Scientist: What surface does this minibinder cover on its target, an antibiotic biosynthesis monooxygenase from Neisseriales?

Colleague: It covers a largely hydrophobic pocket between strands and helices, along with a neighbouring loop. All structures and outcomes here come from computation rather than measurement.

Scientist: The target sequence is: MQENSLIGKVLEVATLNIISGKTAEFEAAFKLASPLVTSISGYIKHDLVAGIEKPDQYILLIWWESLDAHMIGFRESQEYQQWKELLHKFFAPDTTVLHYTKKF

The starting binder, 91 residues long, is: NNLTVDERQELGRLFKIALDAAENYEKSGGEDIEEAEKAIEAIEKLIVIMERNPGLKPYAKEFEEKKNDPEILYELLSKAHEELRDLIIPV

The predicted pose of the binder on its target:
């Protein structure tokens, strides 16, 4: 069971509000973009989950070794520039990110 | 730019409110005054944040000049959002 191996690691929780009618295109683009984030030093794993009550909303869950791995390592990378080019066109402006640490 | 993460996300929240309200006003054929007022209120809050940041002052100036013409707000907001999208989106 890997849950305990994540204690002290950082969970990025991105709430992605997708422009109406674009979810299928977004999912295809995400599959193309995912190697850009999975290749980053300090990346651990991710899940992309779709909202049931809000079908145009997704949660992107990414586990990082540290906050800096995300906020510096990924966000300042050339891979992040390509990520923006592939994905930002799908996001409504009220898309958000928060970070959490795993306690248990 | 010198925007904090919180300011970037608040800009996004306000843009969403303003865009939705301006669009609803247009869809009503200009009849839903309450939606126009909602859009203007959100624009006034956008201006406050934008004025604090030198790279965004031109947007604040244009919004201040045009905010009281409800007929153009959706186009105004859509253009600004498209130009600022990468700044606003935190992912």
């Amino acid at each position: 069971m890997q849950e305990n191996s994540l204690i002290g690691k950082v969970l990025e929780v991105a709430t992605l509000n997708i422009i109406s009618g674009k979810t299928a295109e977004f999912e295809a683009a995400f599959k193309l973009a995912s190697p850009l984030v999975t290749s980053i030093s300090g990346y651990i794993k991710h899940d992309l989950v779709a909202g049931i009550e809000k079908p145009d909303q997704y949660i992107l869950l990414i586990w990082w070794e540290s906050l800096d791995a995300h906020m510096i390592g990924f966000r300042e990378s050339q891979e992040y520039q390509q990520w923006k080019e592939l994905l930002h066109k799908f996001f409504a402006p009220d898309t958000t990110v928060l970070h959490y640490t795993k306690k248990f | 730019n010198n925007l904090t993460v919180d300011e970037r996300q608040e800009l996004g929240r306000l843009f969403k409110i303003a865009l939705d309200a301006a669009e609803n006003y247009e869809k009503s054929g200009g009849e839903d005054i309450e939606e126009a007022e909602k859009a203007i209120e959100a624009i006034e809050k956008l201006i406050v944040i934008m004025e604090r940041n030198p790279g965004l002052k031109p947007y604040a100036k244009e919004f201040e000049e045009k905010k009281n013409d409800p007929e153009i707000l959706y186009e105004l907001l859509s253009k600004a959002h498209e130009e600022l999208r990468d700044l606003i989106i935190p992912v």

The first mutant is Gln9→Met/Val48→Glu/Asp86→Tyr. Binder Gln9 rests against target Thr96 and hydrogen-bonds to the Val97 backbone. Binder Val48 has no lasting target contact, and Asp86 hydrogen-bonds to target His88. Hypothetically, would this make binding worse or better?

Colleague: Far worse, as predicted. No reliable bound arrangement emerges, so the contacts can't tell us which edit is responsible. The starting design remains the parent sequence, on which we build until something beats it.

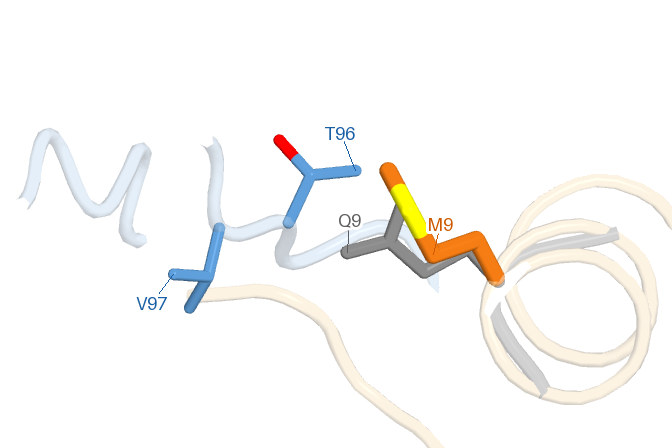
Gln9→Met is overlaid on the parent's pose, with the old side chain gray, the new one orange, and target Thr96 and Val97 blue. These views use one predicted model apiece and draw its polar contacts as dashes; the text follows the consensus of the predictions, so the two can differ.

Scientist: Asp86 bonds to target His88, and Ile89, in the binder's tail, touches target His88, Phe91 and Pro93. Binder Val91 meets target Ala14, Leu16 and Val97, with backbone hydrogen bonds to Tyr80 and His88. Does Asp86→Tyr/Ile89→Val/Val91→Asn do anything to binding at all?

Colleague: Yes, it greatly weakens predicted binding. The binder's placement becomes uncertain. Trimming hydrophobic surface at two tail positions together may contribute.

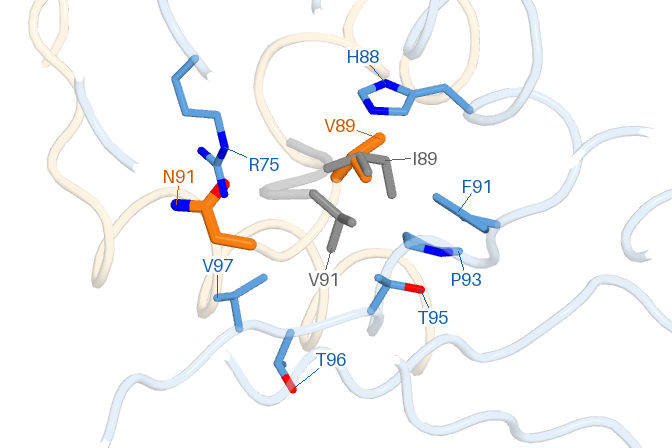
Val91→Asn and Ile89→Val are overlaid on the parent's pose near target His88, Phe91, Pro93 and Val97.

Scientist: What happens if we go with Phe15→Ile/Asp86→Arg/Pro90→Gln? Besides Asp86, that replaces Phe15, which leans on target Pro93, and Pro90, which lies along target Thr95 to Val97 and makes a backbone hydrogen bond to Arg75.

Colleague: Modelled binding gets much weaker. There is no dependable complex to inspect, though arginine at binder position 86 might be repelled by target Lys84.

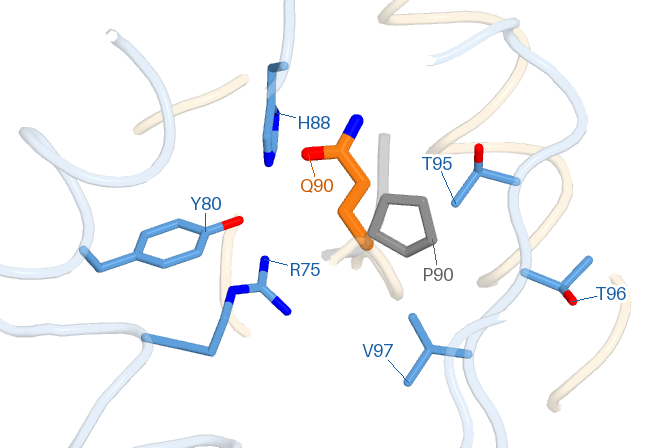
Pro90→Gln is shown with target Arg75, Thr95, Thr96 and Val97.

Scientist: Binder Lys16 touches target Asp94, Arg85 lies against target His88 and Lys89, and Ile89 also meets that histidine. Can you tell me how binding shifts, if at all, with Lys16→Met/Arg85→Val/Ile89→Leu?

Colleague: It shifts sharply downward in the prediction, with no clear docking position. Losing the positive charge beside target Asp94 is one possible cause.

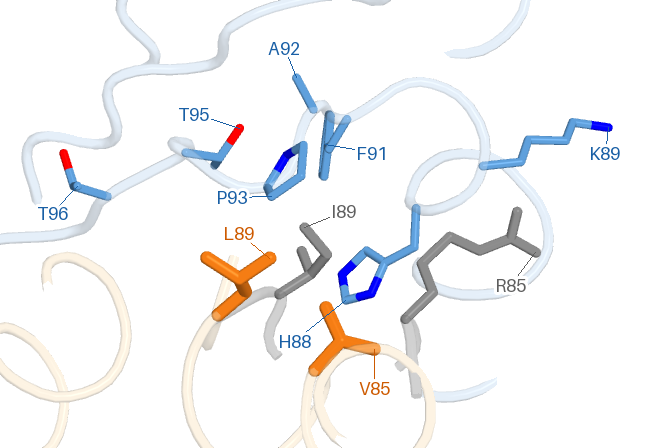
Ile89→Leu and Arg85→Val appear with target His88, Lys89, Phe91 and Pro93.

Scientist: Binder Gly12 only grazes target Pro93 and Asp94. Would Gly12→Asp/Arg85→Phe/Pro90→Tyr, which also changes residues touching target His88 and Thr96, make binding worse or better?

Colleague: Much worse, by the computation, which can't place the binder with confidence. The added carboxylate may sit uncomfortably near target Asp94, but the new rings could matter too.

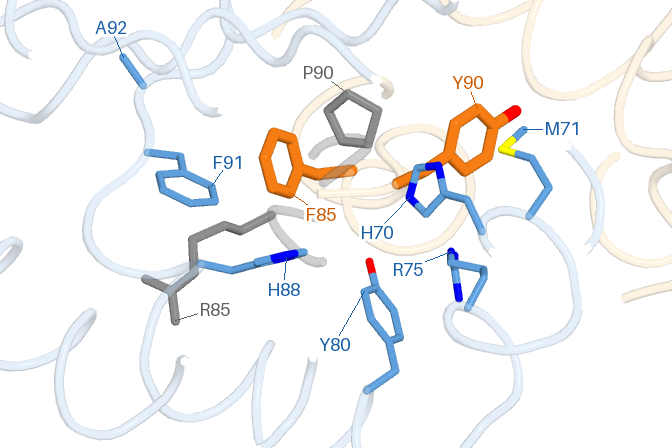
Pro90→Tyr and Arg85→Phe are drawn with target Arg75, Tyr80 and His88.

Scientist: Does Gly12→Ile/Arg85→Ser/Val91→Gln do anything to binding? The old residues sit by target Pro93, against His88 and in the pocket, respectively.

Colleague: Yes, it is expected to weaken it severely, and no trustworthy pose appears. Glycine has no side chain, so replacing it may crowd the target's loop.

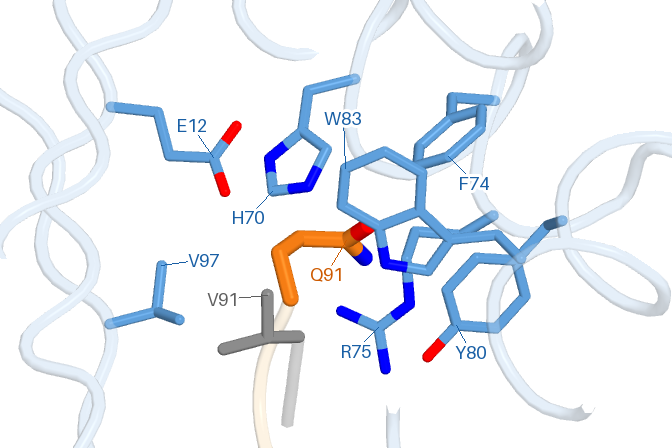
Val91→Gln is shown among target Glu12, Tyr80, Trp83 and Val97.

Scientist: Binder His81 touches target Pro93, Pro90 follows target Thr95 to Val97, and Val91 occupies the pocket. What happens with His81→Phe/Pro90→Gln/Val91→Met?

Colleague: Predicted binding improves, and this becomes the parent sequence. Binder Met91 keeps valine's contacts and also reaches target Trp83 and Phe91. Binder Phe81 stays on target Pro93, while Gln90 gives up proline's packing but retains the backbone bond to target Arg75. Elsewhere, binder Asp86 gains a salt bridge to target Lys84, and binder Arg8 no longer sits near the like-charged Arg75. A longer, flexible side chain plausibly fills the pocket better, though no edit is isolated.

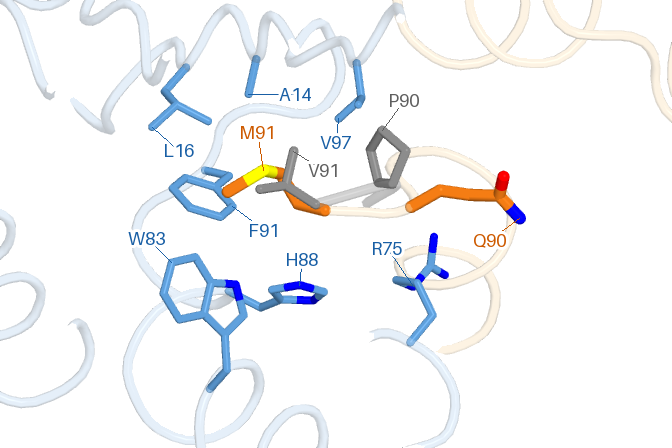
Val91→Met and Pro90→Gln appear with target Ala14, Leu16, Arg75, Trp83 and Phe91.

Scientist: Binder Lys16 now spans target Ala92, Pro93 and Asp94, and Arg85 touches target His88 and hydrogen-bonds to its backbone. How does binding shift, if at all, with Lys16→Glu/Arg85→Met?

Colleague: Steeply downward, in the model. Binder Glu16 still touches the loop but puts a negative charge beside target Asp94, and Met85 contacts target His88 without the hydrogen bond. Both changes could plausibly hurt.

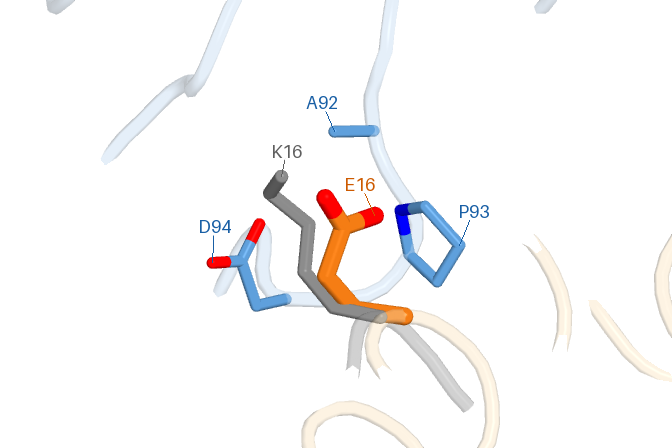
Lys16→Glu is drawn beside target Ala92, Pro93 and Asp94.

Scientist: Binder Gln9 rests on target Thr96, and Met91 reaches the pocket's aromatic rings. Hypothetically, would Gln9→Asn/Met91→Asn be worse or better?

Colleague: Neither; predicted binding is about the same, so the parent sequence stays. Binder Asn91 loses target Trp83, Phe91 and Val97 but hydrogen-bonds to target Glu12, while Asn9 bonds to the target's Val97 backbone. Polar bonds may offset the lost packing, so the pocket seems to accept more than hydrophobic residues.

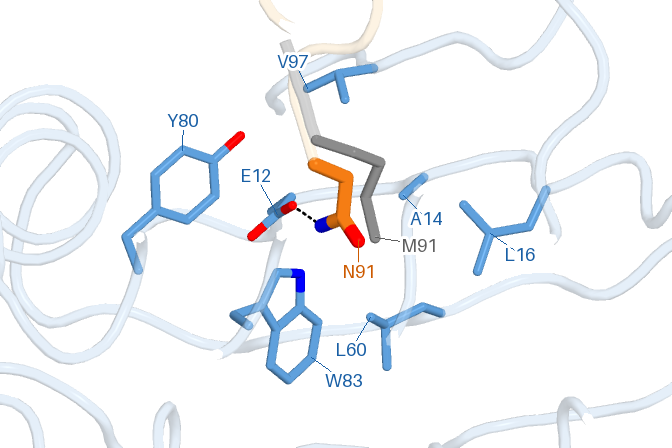
Met91→Asn is shown with target Glu12, Ala14, Leu16 and Trp83.

Scientist: Does Gln9→Met/Asp86→Tyr do anything at all? In this parent, Gln9 touches target Thr96, while Asp86 pairs with target Lys84 and hydrogen-bonds to His88.

Colleague: Yes, it greatly strengthens computed binding, and we carry it forward as the parent sequence. Binder Met9 stays on target Thr96, and Tyr86 lies against target Lys84 and His88. Binder Arg85 and Ile89 gain hydrogen bonds to that histidine. A broad ring and a snugger fit around His88 may outweigh the salt bridge, although Met9 could share the credit. Both edits were in the first mutant, so its poor showing probably reflects Val48→Glu or the different residues then at binder positions 81, 90 and 91.

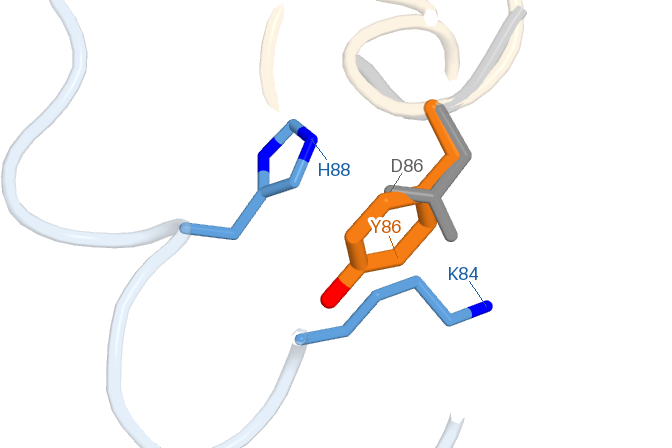
Asp86→Tyr appears beside target Lys84 and His88.

Scientist: Binder Arg13 and Leu19 just brush target Asp94 and Pro93, respectively, while Arg85 bonds to both backbone and side chain of target His88. What happens with Arg13→Phe/Leu19→Met/Arg85→Lys?

Colleague: Binding is predicted to get far weaker, with no settled pose. Lysine preserves the charge but may not reproduce arginine's spread of hydrogen bonds. The other edits remain suspects too.

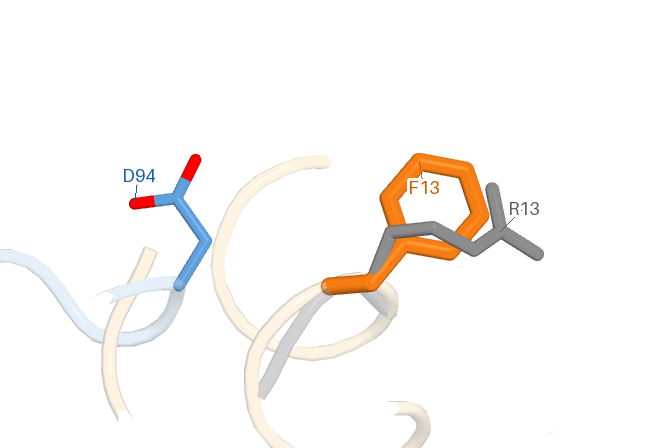
Arg13→Phe is overlaid on the parent's pose near target Asp94.

Scientist: Could you tell me how binding shifts with Arg13→Tyr/Tyr86→Thr? Binder Arg13 skims target Asp94, and Tyr86 covers target Lys84 and His88.

Colleague: The prediction shifts far downward, and the binder sits differently. Its Tyr13 touches target Arg75 and Glu76, hydrogen-bonding to the latter, while Thr86 has no persistent contact. Threonine is probably too short to do the ring's job, and the new contacts apparently don't compensate.

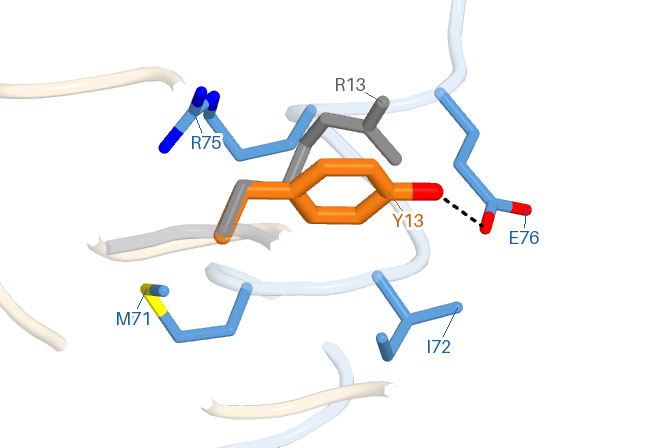
Arg13→Tyr is shown near target Arg75 and Glu76, with the old binder overlaid on the new pose.

Scientist: Binder Ile89 nestles among target His88, Phe91, Pro93 and Thr95, while Arg13 and Leu19 hardly reach the loop. Would Arg13→Gln/Leu19→Val/Ile89→Leu make binding worse or better?

Colleague: Far worse, in the model, and the bound position is unresolved. Leucine is about as hydrophobic as isoleucine, so shape may matter there, but the accompanying edits prevent a firm conclusion.

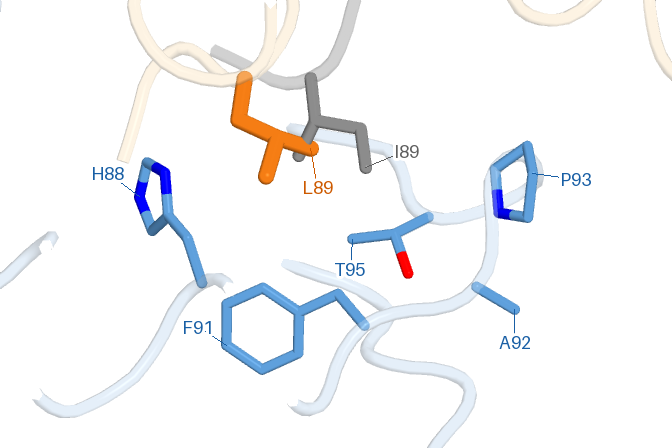
Ile89→Leu is drawn among target His88, Phe91, Pro93 and Thr95.

Scientist: Does Phe15→Glu/Tyr86→His affect binding? It replaces the binder's rings resting on target Pro93 and on Lys84 and His88.

Colleague: Yes, it weakens predicted binding considerably, leaving no credible pose. Glutamate is likely a poor partner for proline's nonpolar ring, and histidine offers less surface than tyrosine.

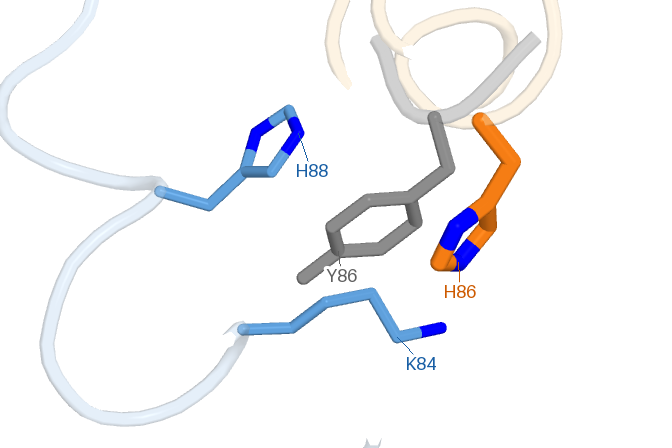
Tyr86→His is overlaid on the parent's pose beside target Lys84 and His88.

Scientist: Binder Lys16 lies along target Ala92 to Asp94, and Arg85 holds target His88. What happens if we choose Lys16→His/Arg85→Ser?

Colleague: Expected binding gets much weaker, and the complex is poorly defined. Histidine is mostly uncharged and serine is short, so both interactions may be lost.

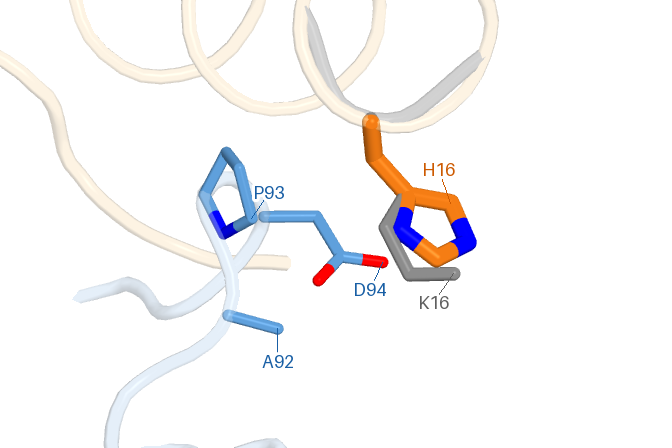
Lys16→His is overlaid on the parent's pose with target Ala92, Pro93 and Asp94.

Scientist: How does binding shift, if at all, with Gly12→Glu/Phe15→Tyr? Binder Gly12 lightly meets target Pro93 and Asp94, and Phe15 leans on that proline.

Colleague: It shifts a long way down, as computed, with no convincing placement. Glutamate could bring crowding and repulsion near target Asp94, and the cost of tyrosine's hydroxyl can't be separated from that.

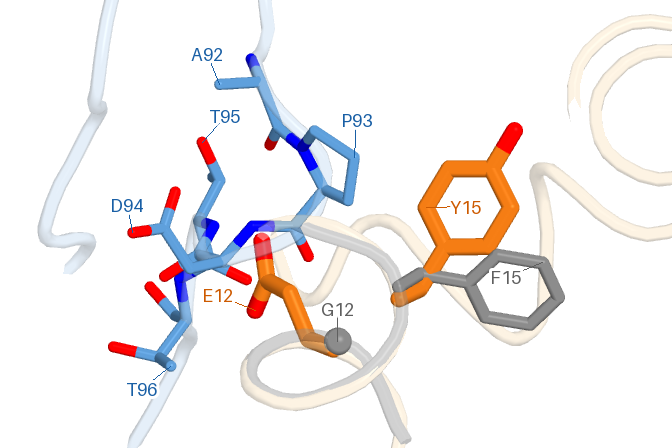
Gly12→Glu and Phe15→Tyr are overlaid on the parent's pose along target Ala92 to Thr96.

Scientist: Binder Met9 touches target Thr96, and Gln90 both rests against target Arg75 and makes a backbone bond to it. Hypothetically, would Met9→Glu/Gln90→Glu be worse or better?

Colleague: Neither; modelled binding is roughly unchanged, and the parent sequence stays. Binder Glu9 still touches target Thr96, and Glu90 keeps the backbone bond while losing the packing. That bond needs no particular side chain, which may help explain the tolerance.

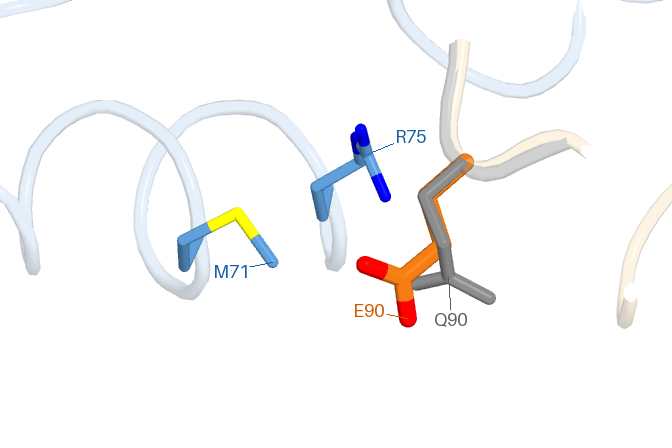
Gln90→Glu appears with target Met71 and Arg75.

Scientist: Which design comes out best overall?

Colleague: The one carrying Gln9→Met/His81→Phe/Asp86→Tyr/Pro90→Gln/Val91→Met. It has a confidently modelled interface and is predicted to bind far better than the start. Its sequence is: NNLTVDERMELGRLFKIALDAAENYEKSGGEDIEEAEKAIEAIEKLIVIMERNPGLKPYAKEFEEKKNDPEILYELLSKAFEELRYLIIQM

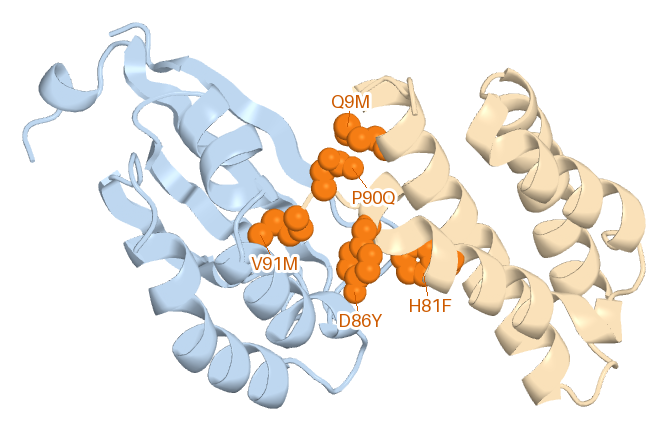
The final complex shows the target in pale blue and the binder in pale orange, with side chains that differ from the start as orange spheres.

Scientist: So what does this target want from a binder?

Colleague: The predictions favor surrounding target His88 with the binder's hydrogen-bonding Arg85, aromatic Tyr86 and branched, hydrophobic Ile89. They also favor covering target Pro93 with binder Phe15 and Phe81, with the binder's positive Lys16 beside target Asp94 and its Gly12 leaving room for the loop.

Binder Met91 fills the pocket, although asparagine bonding to target Glu12 fares similarly alongside binder Asn9. Binder positions 9 and 90 look more forgiving, and both accept glutamate together.

The predictions argue against negative charge facing target Asp94, and against replacing binder Gly12, Arg13, Phe15, Lys16, Leu19, Arg85 or Ile89, even conservatively or where contact is slight. Every mutant combines edits, so these preferences for single positions remain inferences.